User: What surface does this nanobody cover on its target, a toxin from Bacteroidota?

The target is: MAKIVFTNKAKQDLQQIWNYTYDTWSEKQADKYFEDIIARCNNLEYNFERGKDYSKLIPNLKGVKCNRHIIFYRILAQQVIEIARILHEEMDIENHLIN

The starting binder is: EVQLVESGGGLVQPGGSLRLSCAASGRTSLIQAMAWFRQAPGQEREFVAGIRLKDGSTLYADSVRGRFTNSRDNSKNTLYLQMNSLRAEDTAVYYCAATQYAVTGGNFEEEEFDYWGQGTLVTVSS

Predicted starting complex, target first:
């Protein structure tokens, strides 16, 4: 069973997603989408091996989809899963992952 | 943002009881877990008790299991710590903490919590 941790960039990504959803739809929908993304991240505790391989972009990087966003994560030693970024599927992913 | 304010600390004799309160305000709807930590003089801050808000599951440090009970208000905005059978080694500043992110792996770690109160002092002395 894996421990899930968030980078500061991933936390910022999630806050920006909340803000965008709030501005576009509602606070209720923003809260729900935030919670859906958190739930998907927590689900990696059990199934972190099944993510899509993004190692061509950054070594050891995997990704799973949540609605229109991709949760990028790395499997660290001792069963720690690091949520590195949470990016919209239509973004220039390579540029945002490096920055 | 989330603000946390602890209250209920004080001086109590060994074997006595206290109930601590942690009032949460601000954007509390996204909180995933809340916990109590404590720090005695000269010691590192340590986990005491925690609760996952989605399912109400609780976790206790071995040193307090059976003596301390987490509970919360139906509103989800106030966390309580009922401390019974208090001992001298329970003397510490008690901190309330909250997180909006994942809390997995069967334990609660200090680094998982982003919001912290200023603490409330509990002194157990005869």
């Amino acid at each position: 069973m894996a421990k899930i941790v968030f980078t500061n960039k991933a936390k910022q990504d999630l806050q920006q997603i909340w803000n965008y959803t709030y501005d576009t739809w509602s606070e209720k929908q923003a809260d729900k989408y935030f919670e859906d993304i958190i739930a998907r991240c927590n689900n990696l505790e059990y199934n972190f091996e099944r993510g899509k391989d993004y190692s061509k972009l950054i070594p050891n990087l995997k990704g799973v989809k949540c609605n229109r966003h991709i949760i990028f994560y790395r499997i660290l030693a001792q069963q720690v899963i690091e949520i590195a970024r949470i990016l919209h599927e239509e973004m220039d992913i390579e540029n945002h992952l490096i920055n | 943002e989330v603000q946390l304010v602890e209250s209920g600390g004080g001086l109590v004799q060994p074997g006595g009881s206290l109930r601590l309160s942690c009032a949460a305000s601000g954007r509390t709807s996204l909180i995933q877990a809340m916990a109590w930590f404590r720090q005695a003089p000269g010691q590192e801050r340590e986990f005491v008790a925690g609760i996952r808000l989605k399912d109400g599951s609780t976790l206790y440090a071995d040193s307090v299991r059976g003596r301390f009970t987490n509970s919360r208000d139906n509103s989800k905005n106030t966390l309580y710590l009922q401390m019974n059978s208090l001992r001298a080694e329970d003397t510490a500043v008690y901190y309330c903490a909250a997180t909006q992110y994942a809390v997995t792996g069967g334990n609660f770690e200090e680094e998982e919590f982003d919001y912290w109160g200023q603490g409330t002092l509990v002194t157990v002395s005869s």

Advisor: It covers the target's N-terminal strand, around Lys3, Ile4 and Phe6, and neighbouring helical faces carrying Lys11, Leu14, Trp18, Asp31, Phe34, Glu35, Ile38 and Glu45. CDR1 lies on the helices, while CDR3 also runs along the strand. Numbering is sequential along each chain, not by an antibody scheme.

All structures and binding effects here are computed, not measured. Each step is compared with the template, meaning the best design so far.

User: Does mutating leucine 30 to tryptophan and threonine 104 to leucine strengthen binding?

Advisor: No, predicted binding gets much weaker. In the template, Leu30 in CDR1 rests against the target's Asp31, Phe34 and Glu35, and Thr104 in CDR3 hydrogen-bonds to the target's N-terminal backbone. The variant has no reliable pose. Tryptophan may be too bulky, and leucine lacks threonine's hydroxyl.

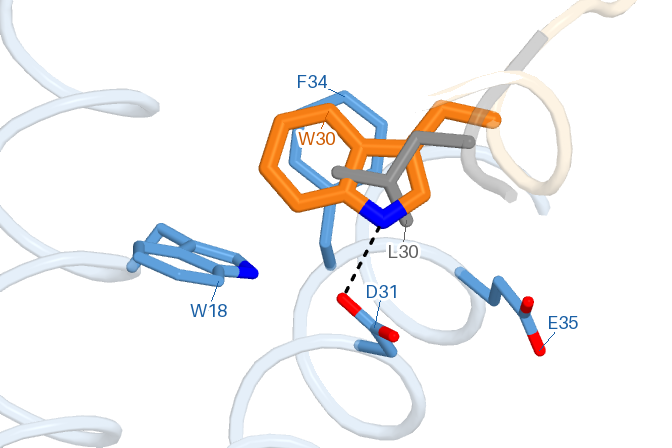
Leucine 30 to tryptophan near the target's Asp31, Phe34 and Glu35, with the old side chain gray, the new one orange and target residues blue. The close-ups each come from a single predicted structure, whose polar contacts are dashed; the text counts only contacts that most of the models share.

User: Tell me whether threonine 104 to serine with glutamate 112 to proline gains or loses affinity.

Advisor: It loses predicted affinity. Ser104 still touches the target's Ile4, but gives up threonine's hydrogen bonds and its packing on Asn42 and Glu45. Threonine's methyl may help seat the hydroxyl. In CDR3, Pro112 also forfeits glutamate's salt bridge to the target's Lys3, so either mutation could be responsible.

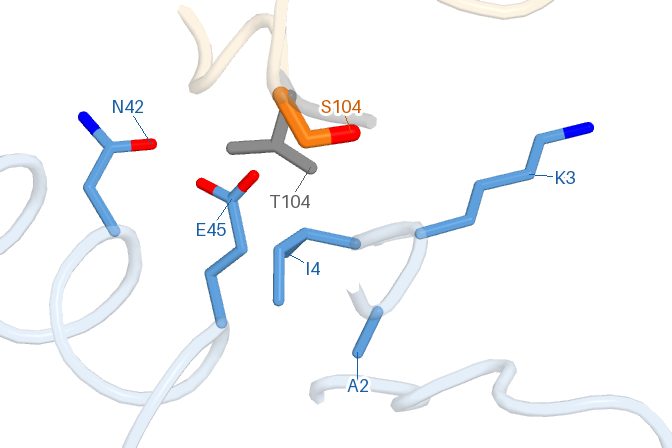
Threonine 104 to serine beside the target's Ala2, Lys3, Ile4, Asn42 and Glu45.

User: Good or bad for binding: serine 29 to asparagine with leucine 30 to glycine?

Advisor: Very bad, by prediction. Ser29 in CDR1 hydrogen-bonds to the target's Asp31, and glycine removes the neighbouring side chain that covers the target's Phe34. Lost packing and a looser loop are plausible causes, though the model cannot place this variant with confidence.

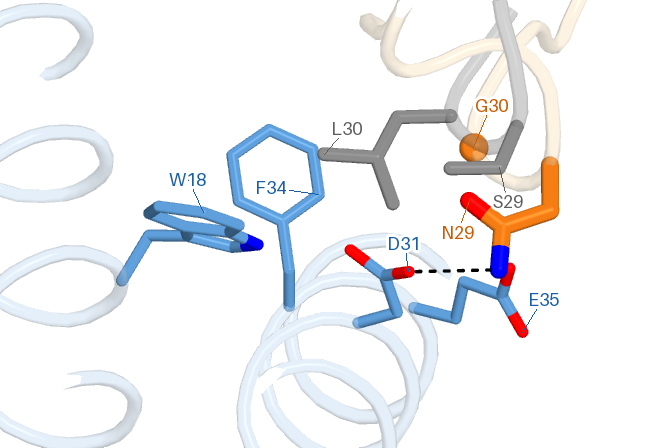
Serine 29 to asparagine and leucine 30 to glycine near the target's Asp31, Phe34 and Glu35.

User: How would binding shift with arginine 27 to glutamine and tyrosine 101 to arginine?

Advisor: It is predicted to weaken greatly, with no dependable pose. Arg27 in CDR1 lies against the target's Trp18, and Tyr101 in CDR3 against its Phe6, Lys11 and Leu14. Arginine at 101 would bring positive charge to a largely nonpolar patch beside a lysine, probably a poor match.

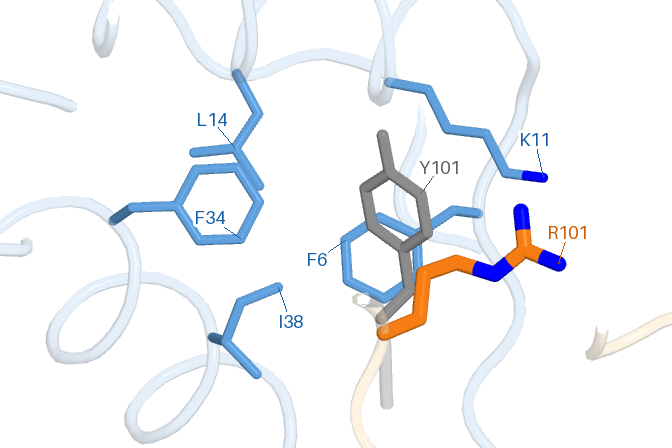
Tyrosine 101 to arginine, overlaid on the template's pose, near the target's Phe6, Lys11 and Leu14.

User: So if I introduce tyrosine 101 to proline and threonine 104 to serine, does binding go down?

Advisor: Yes, predicted binding drops sharply, and the binder's placement becomes uncertain. Proline cannot span the target's Phe6 and Leu14 as tyrosine does, and it constrains the backbone. Serine may also loosen the hold on the target's strand, as suspected earlier.

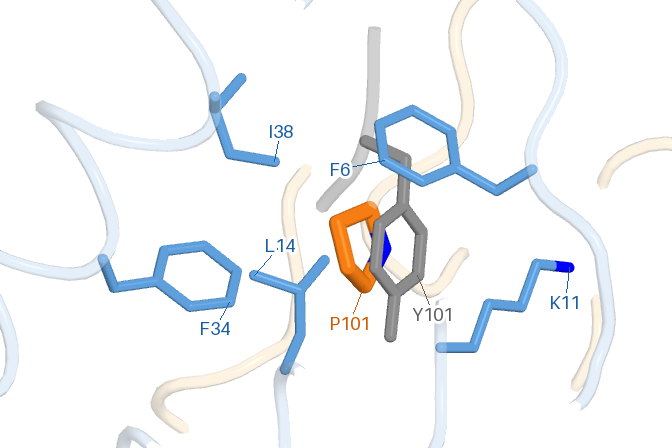
Tyrosine 101 to proline near the target's Phe6, Lys11 and Leu14.

User: In what direction, if any, would leucine 30 to histidine with aspartate 114 to proline move binding?

Advisor: Steeply downward in the prediction. Asp114 in CDR3 forms a salt bridge with the target's Lys11, which proline cannot do, and histidine puts a polar ring where leucine meets the target's Phe34. No trustworthy pose emerges to show which matters more.

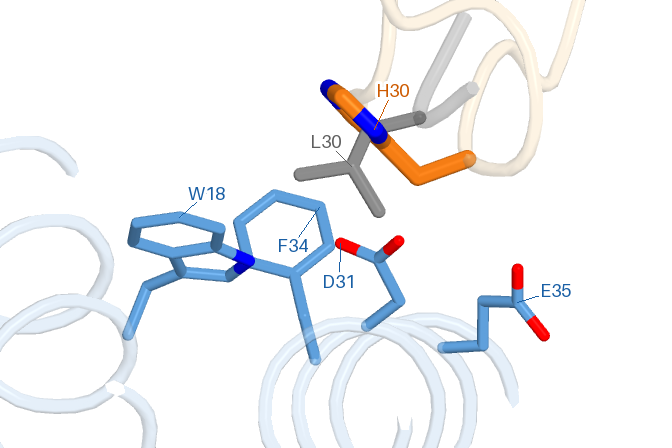
Leucine 30 to histidine near the target's Asp31, Phe34 and Glu35.

User: Does glutamine 100 to valine with glycine 105 to serine strengthen binding?

Advisor: No, predicted binding stays about the same. In CDR3, Val100 contacts the target's Phe34 just as glutamine does. Ser105 leans on the target's Met1, where glycine only grazes Ala2, Lys3 and Glu45. The binder's Ser29 loses its hydrogen bond to Asp31, so small gains and losses may cancel. The template is unchanged.

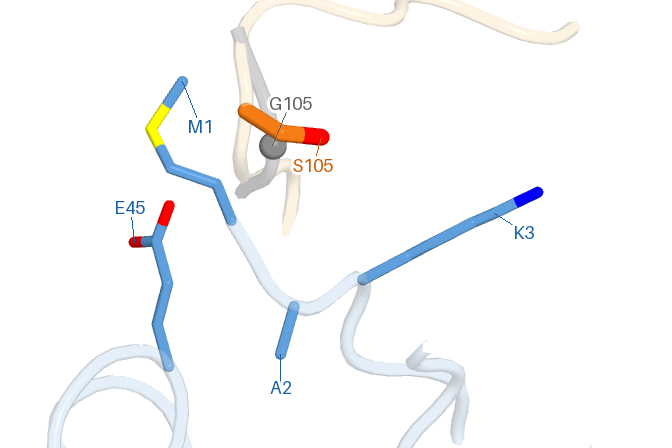
Glycine 105 to serine near the target's Met1, Ala2, Lys3 and Glu45.

User: Does a variant with leucine 30 to glutamine and tyrosine 101 to histidine gain or lose affinity?

Advisor: It loses a great deal of predicted affinity and has no convincing pose. Both replacements are more polar, which probably suits neither the target's Phe34 beside position 30 nor its Phe6 and Leu14 beside position 101.

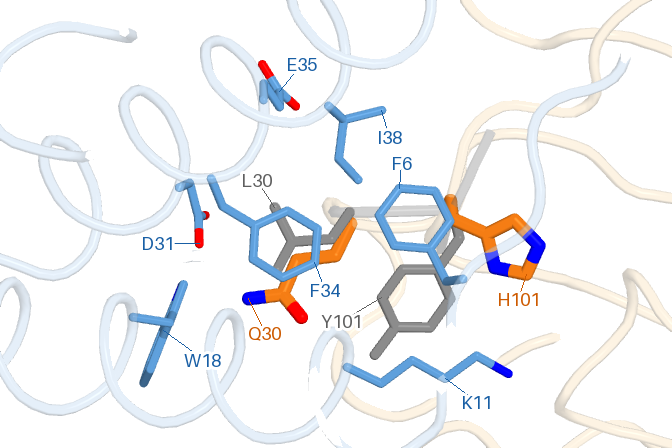
Leucine 30 to glutamine and tyrosine 101 to histidine, overlaid on the template's pose, near the target's Phe6, Lys11, Asp31 and Phe34.

User: Good or bad for binding: lysine 54 to asparagine with glutamate 109 to tyrosine?

Advisor: Bad, in the model. Position 54 in CDR2 makes no lasting contact with either side chain. In CDR3, Tyr109 packs against the target's Lys3, which glutamate only brushes. The contacts do not explain the decline, though losing negative charge near that lysine might contribute.

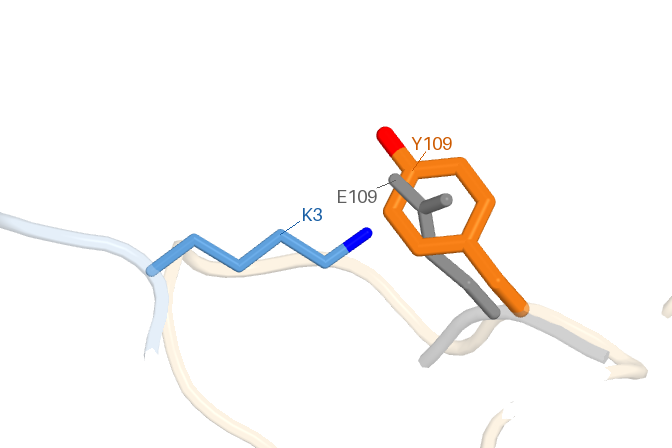
Glutamate 109 to tyrosine beside the target's Lys3.

User: How would binding shift if the binder took on glutamine 32 to serine and asparagine 107 to threonine?

Advisor: It is predicted to strengthen. Thr107 in CDR3 keeps asparagine's backbone hydrogen bond to the target's Lys3 and adds a further hydrogen bond to that residue. Ser32 in CDR1 gives up glutamine's contact with the target's Ile38. A firmer hold on the strand may explain the gain, but neither mutation is tested alone. Both enter the template.

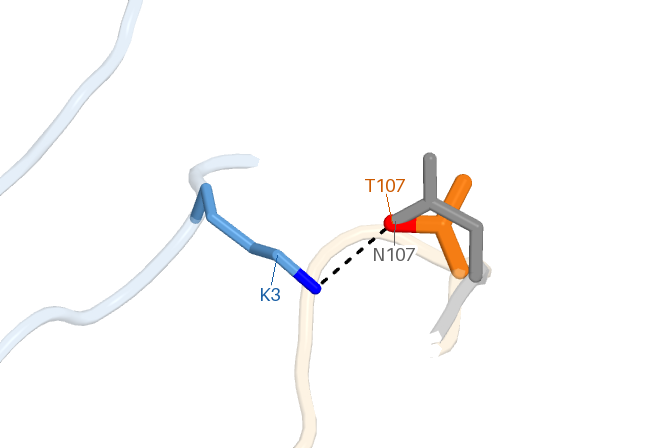
Asparagine 107 to threonine beside the target's Lys3.

User: If I introduce tyrosine 101 to threonine and aspartate 114 to tyrosine, does binding go down?

Advisor: Yes, it falls heavily in the prediction, leaving no credible pose. In the template, both original residues meet the target's Lys11. Threonine is probably too short to replace the ring's packing, and tyrosine at 114 lacks the charge for a salt bridge.

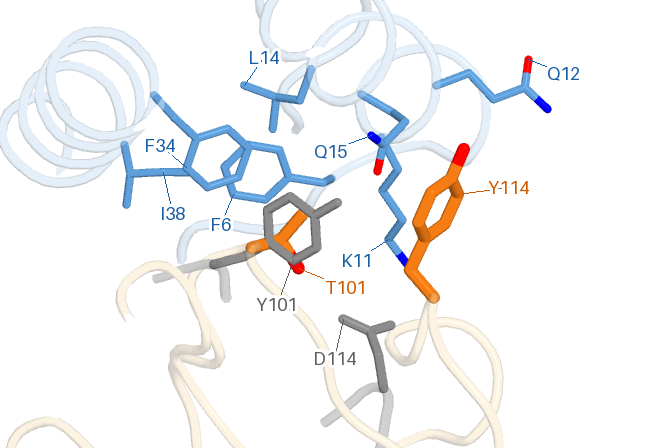
Tyrosine 101 to threonine and aspartate 114 to tyrosine near the target's Phe6, Lys11, Leu14 and Gln15.

User: Which way, if any, would glutamine 100 to methionine with phenylalanine 108 to aspartate move binding?

Advisor: Far downward, by prediction. Met100 stays on the target's Phe34, while Asp108 in CDR3 loses phenylalanine's faint contact with the target's Lys3. The binder gains packing from Tyr101 on Phe34 and Val103 on Ile4, plus a salt bridge from Glu109 to Lys3. However, its Thr104 and Thr107 lose their hydrogen bonds to Lys3. Those bonds seem to matter more, and Phe108 may support the loop shape that allows them.

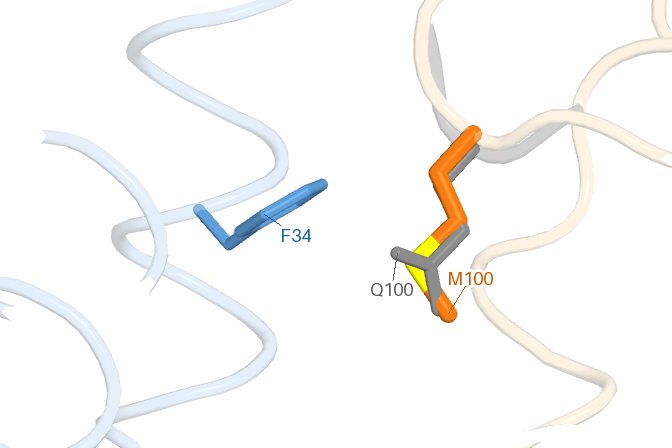
Glutamine 100 to methionine beside the target's Phe34.

User: Does tyrosine 101 to leucine with glycine 106 to arginine strengthen binding?

Advisor: No, predicted binding gets weaker. Leu101 keeps the target's Phe6 and Lys11 but no longer reaches Leu14, and Arg106 in CDR3 merely skims the target's Met1. The binder's Ala102 gains contact with Phe6, while its Thr107 loses the added hydrogen bond to Lys3. Leucine's nonpolar side chain may substitute partly for the ring.

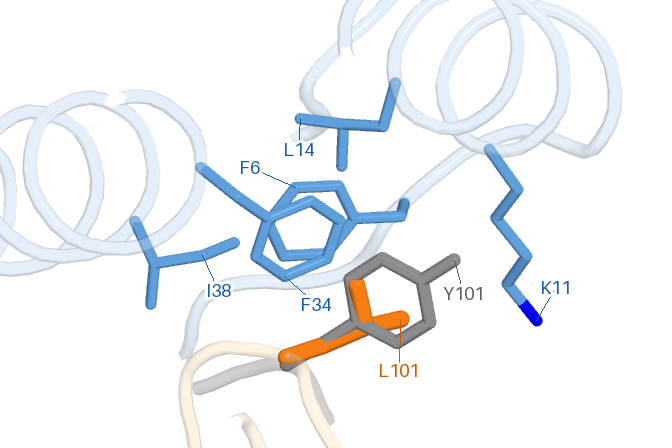
Tyrosine 101 to leucine near the target's Phe6, Lys11 and Leu14.

User: Tell me whether arginine 27 to lysine with tyrosine 101 to asparagine gains or loses affinity.

Advisor: It loses predicted affinity by a wide margin, and its pose is unresolved. Lysine preserves the positive charge beside the target's Trp18. Asparagine is the more drastic change, being small and polar where tyrosine covers the target's Phe6 and Leu14, so it is the likelier cause.

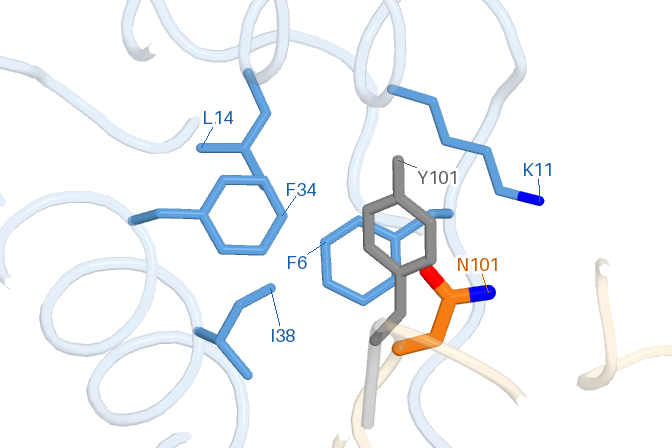
Tyrosine 101 to asparagine, overlaid on the template's pose, near the target's Phe6, Lys11 and Leu14.

User: Good or bad for binding: glycine 105 to proline with phenylalanine 108 to glutamate?

Advisor: Very bad in the model, which finds no settled pose. In the current template, the backbone of Gly105 hydrogen-bonds to the target's Glu45, and proline has no amide hydrogen to donate. An acid again replaces Phe108, which could also disturb the loop.

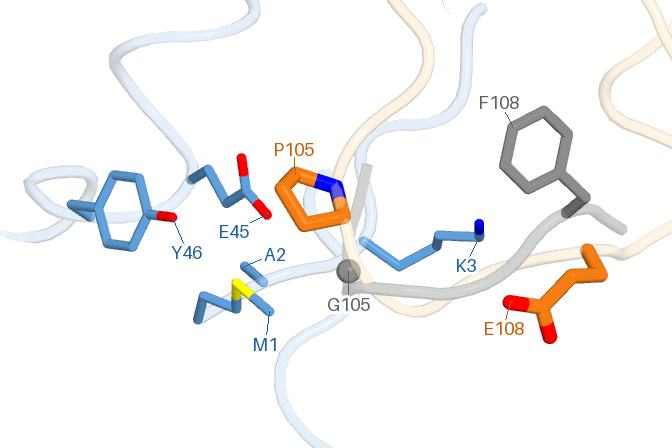
Glycine 105 to proline and phenylalanine 108 to glutamate, overlaid on the template's pose, near the target's Lys3 and Glu45.

User: How would binding shift with leucine 30 to isoleucine and glycine 106 to leucine?

Advisor: It is expected to weaken severely, without a reliable pose. Isoleucine is also nonpolar, but branches nearer the backbone and may fit the target's Asp31, Phe34 and Glu35 less well. Gly106 only grazes the target's Met1 and Glu45, yet the loop may need its flexibility.

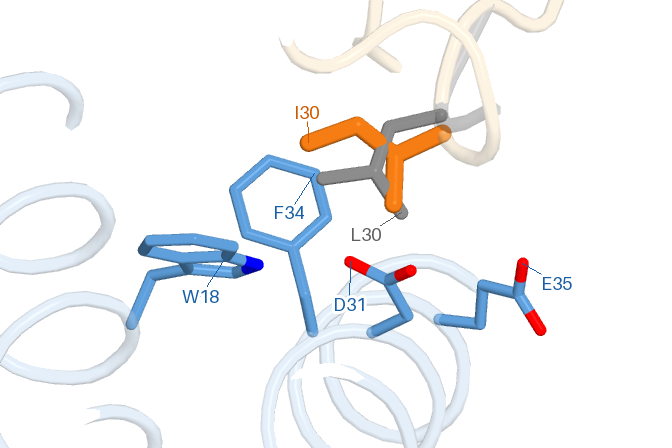
Leucine 30 to isoleucine near the target's Asp31, Phe34 and Glu35.

User: So if I introduce leucine 30 to glutamine and threonine 107 to isoleucine, does binding go down?

Advisor: Yes, predicted binding drops a long way, and the docking is unclear. Glutamine again places a polar group by the target's Phe34. Isoleucine keeps threonine's branching but lacks the hydroxyl that probably bonds to the target's Lys3.

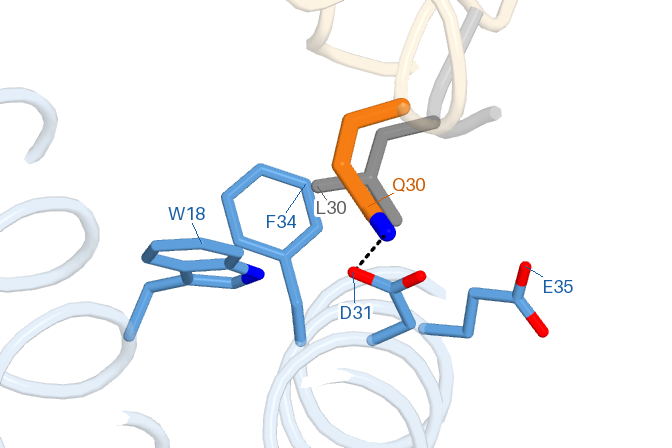
Leucine 30 to glutamine near the target's Asp31, Phe34 and Glu35.

User: In what direction, if any, would arginine 27 to lysine with glutamine 100 to isoleucine move binding?

Advisor: Upward, in the prediction. Lys27 keeps arginine's packing on the target's Trp18 and adds salt bridges to its Glu27 and Asp31. Ile100 stays against the target's Phe34, which the binder's Tyr101 now also contacts. Charge pairing and nonpolar packing could both help. Lysine's showing here also suggests that asparagine at 101 drives the earlier loss. Both mutations enter the template.

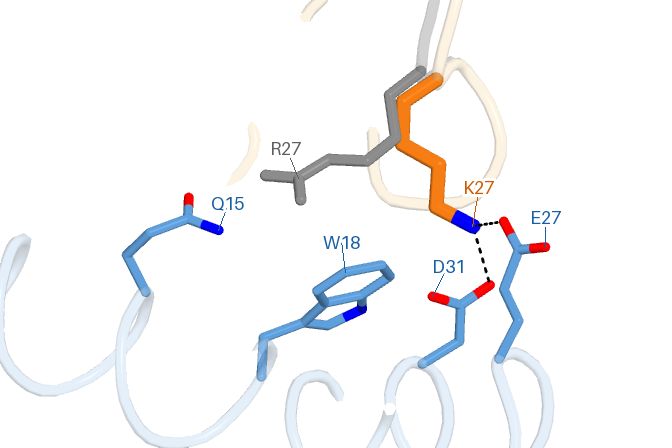
Arginine 27 to lysine near the target's Trp18, Glu27 and Asp31.

User: Which design is best overall, and what does this target want from a binder?

Advisor: The best carries arginine 27 to lysine, glutamine 32 to serine, glutamine 100 to isoleucine and asparagine 107 to threonine. It is predicted to bind far better than the start, with moderate confidence in the modelled interface.

Its sequence is: EVQLVESGGGLVQPGGSLRLSCAASGKTSLISAMAWFRQAPGQEREFVAGIRLKDGSTLYADSVRGRFTNSRDNSKNTLYLQMNSLRAEDTAVYYCAATIYAVTGGTFEEEEFDYWGQGTLVTVSS

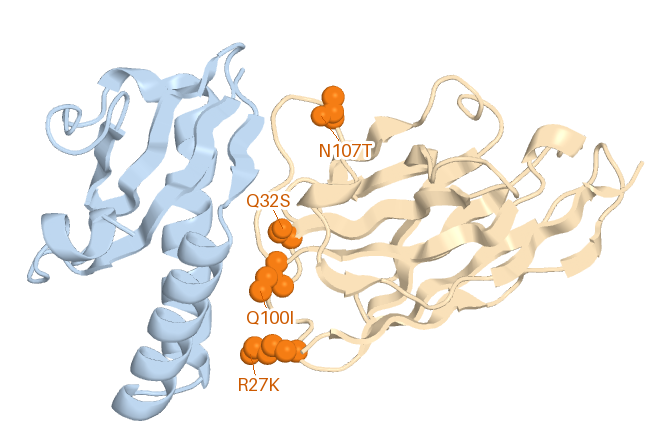
The final complex, with the target pale blue, the binder pale orange and side chains that differ from the start as orange spheres.

Advisor: On the helices, the predictions favor nonpolar packing bordered by complementary charges. The binder's Tyr101 spans the target's Phe6, Lys11, Leu14, Phe34 and Ile38, with Leu30 and Ile100 also covering Phe34. Around them, the binder's Lys27 pairs with Glu27 and Asp31, its Ser29 hydrogen-bonds to Asp31, and its Asp114 pairs with Lys11.

Along the strand, they favor hydrogen bonding from the binder's Thr104 and Thr107, an acid at 112 for the target's Lys3, and a free backbone amide at 105 for its Glu45.

They disfavor replacing the binder's Leu30, Tyr101, Thr104 or Gly106, putting acids at 108, and introducing proline at CDR3 contact positions. Because every mutation comes with a partner, each single-position preference remains an inference.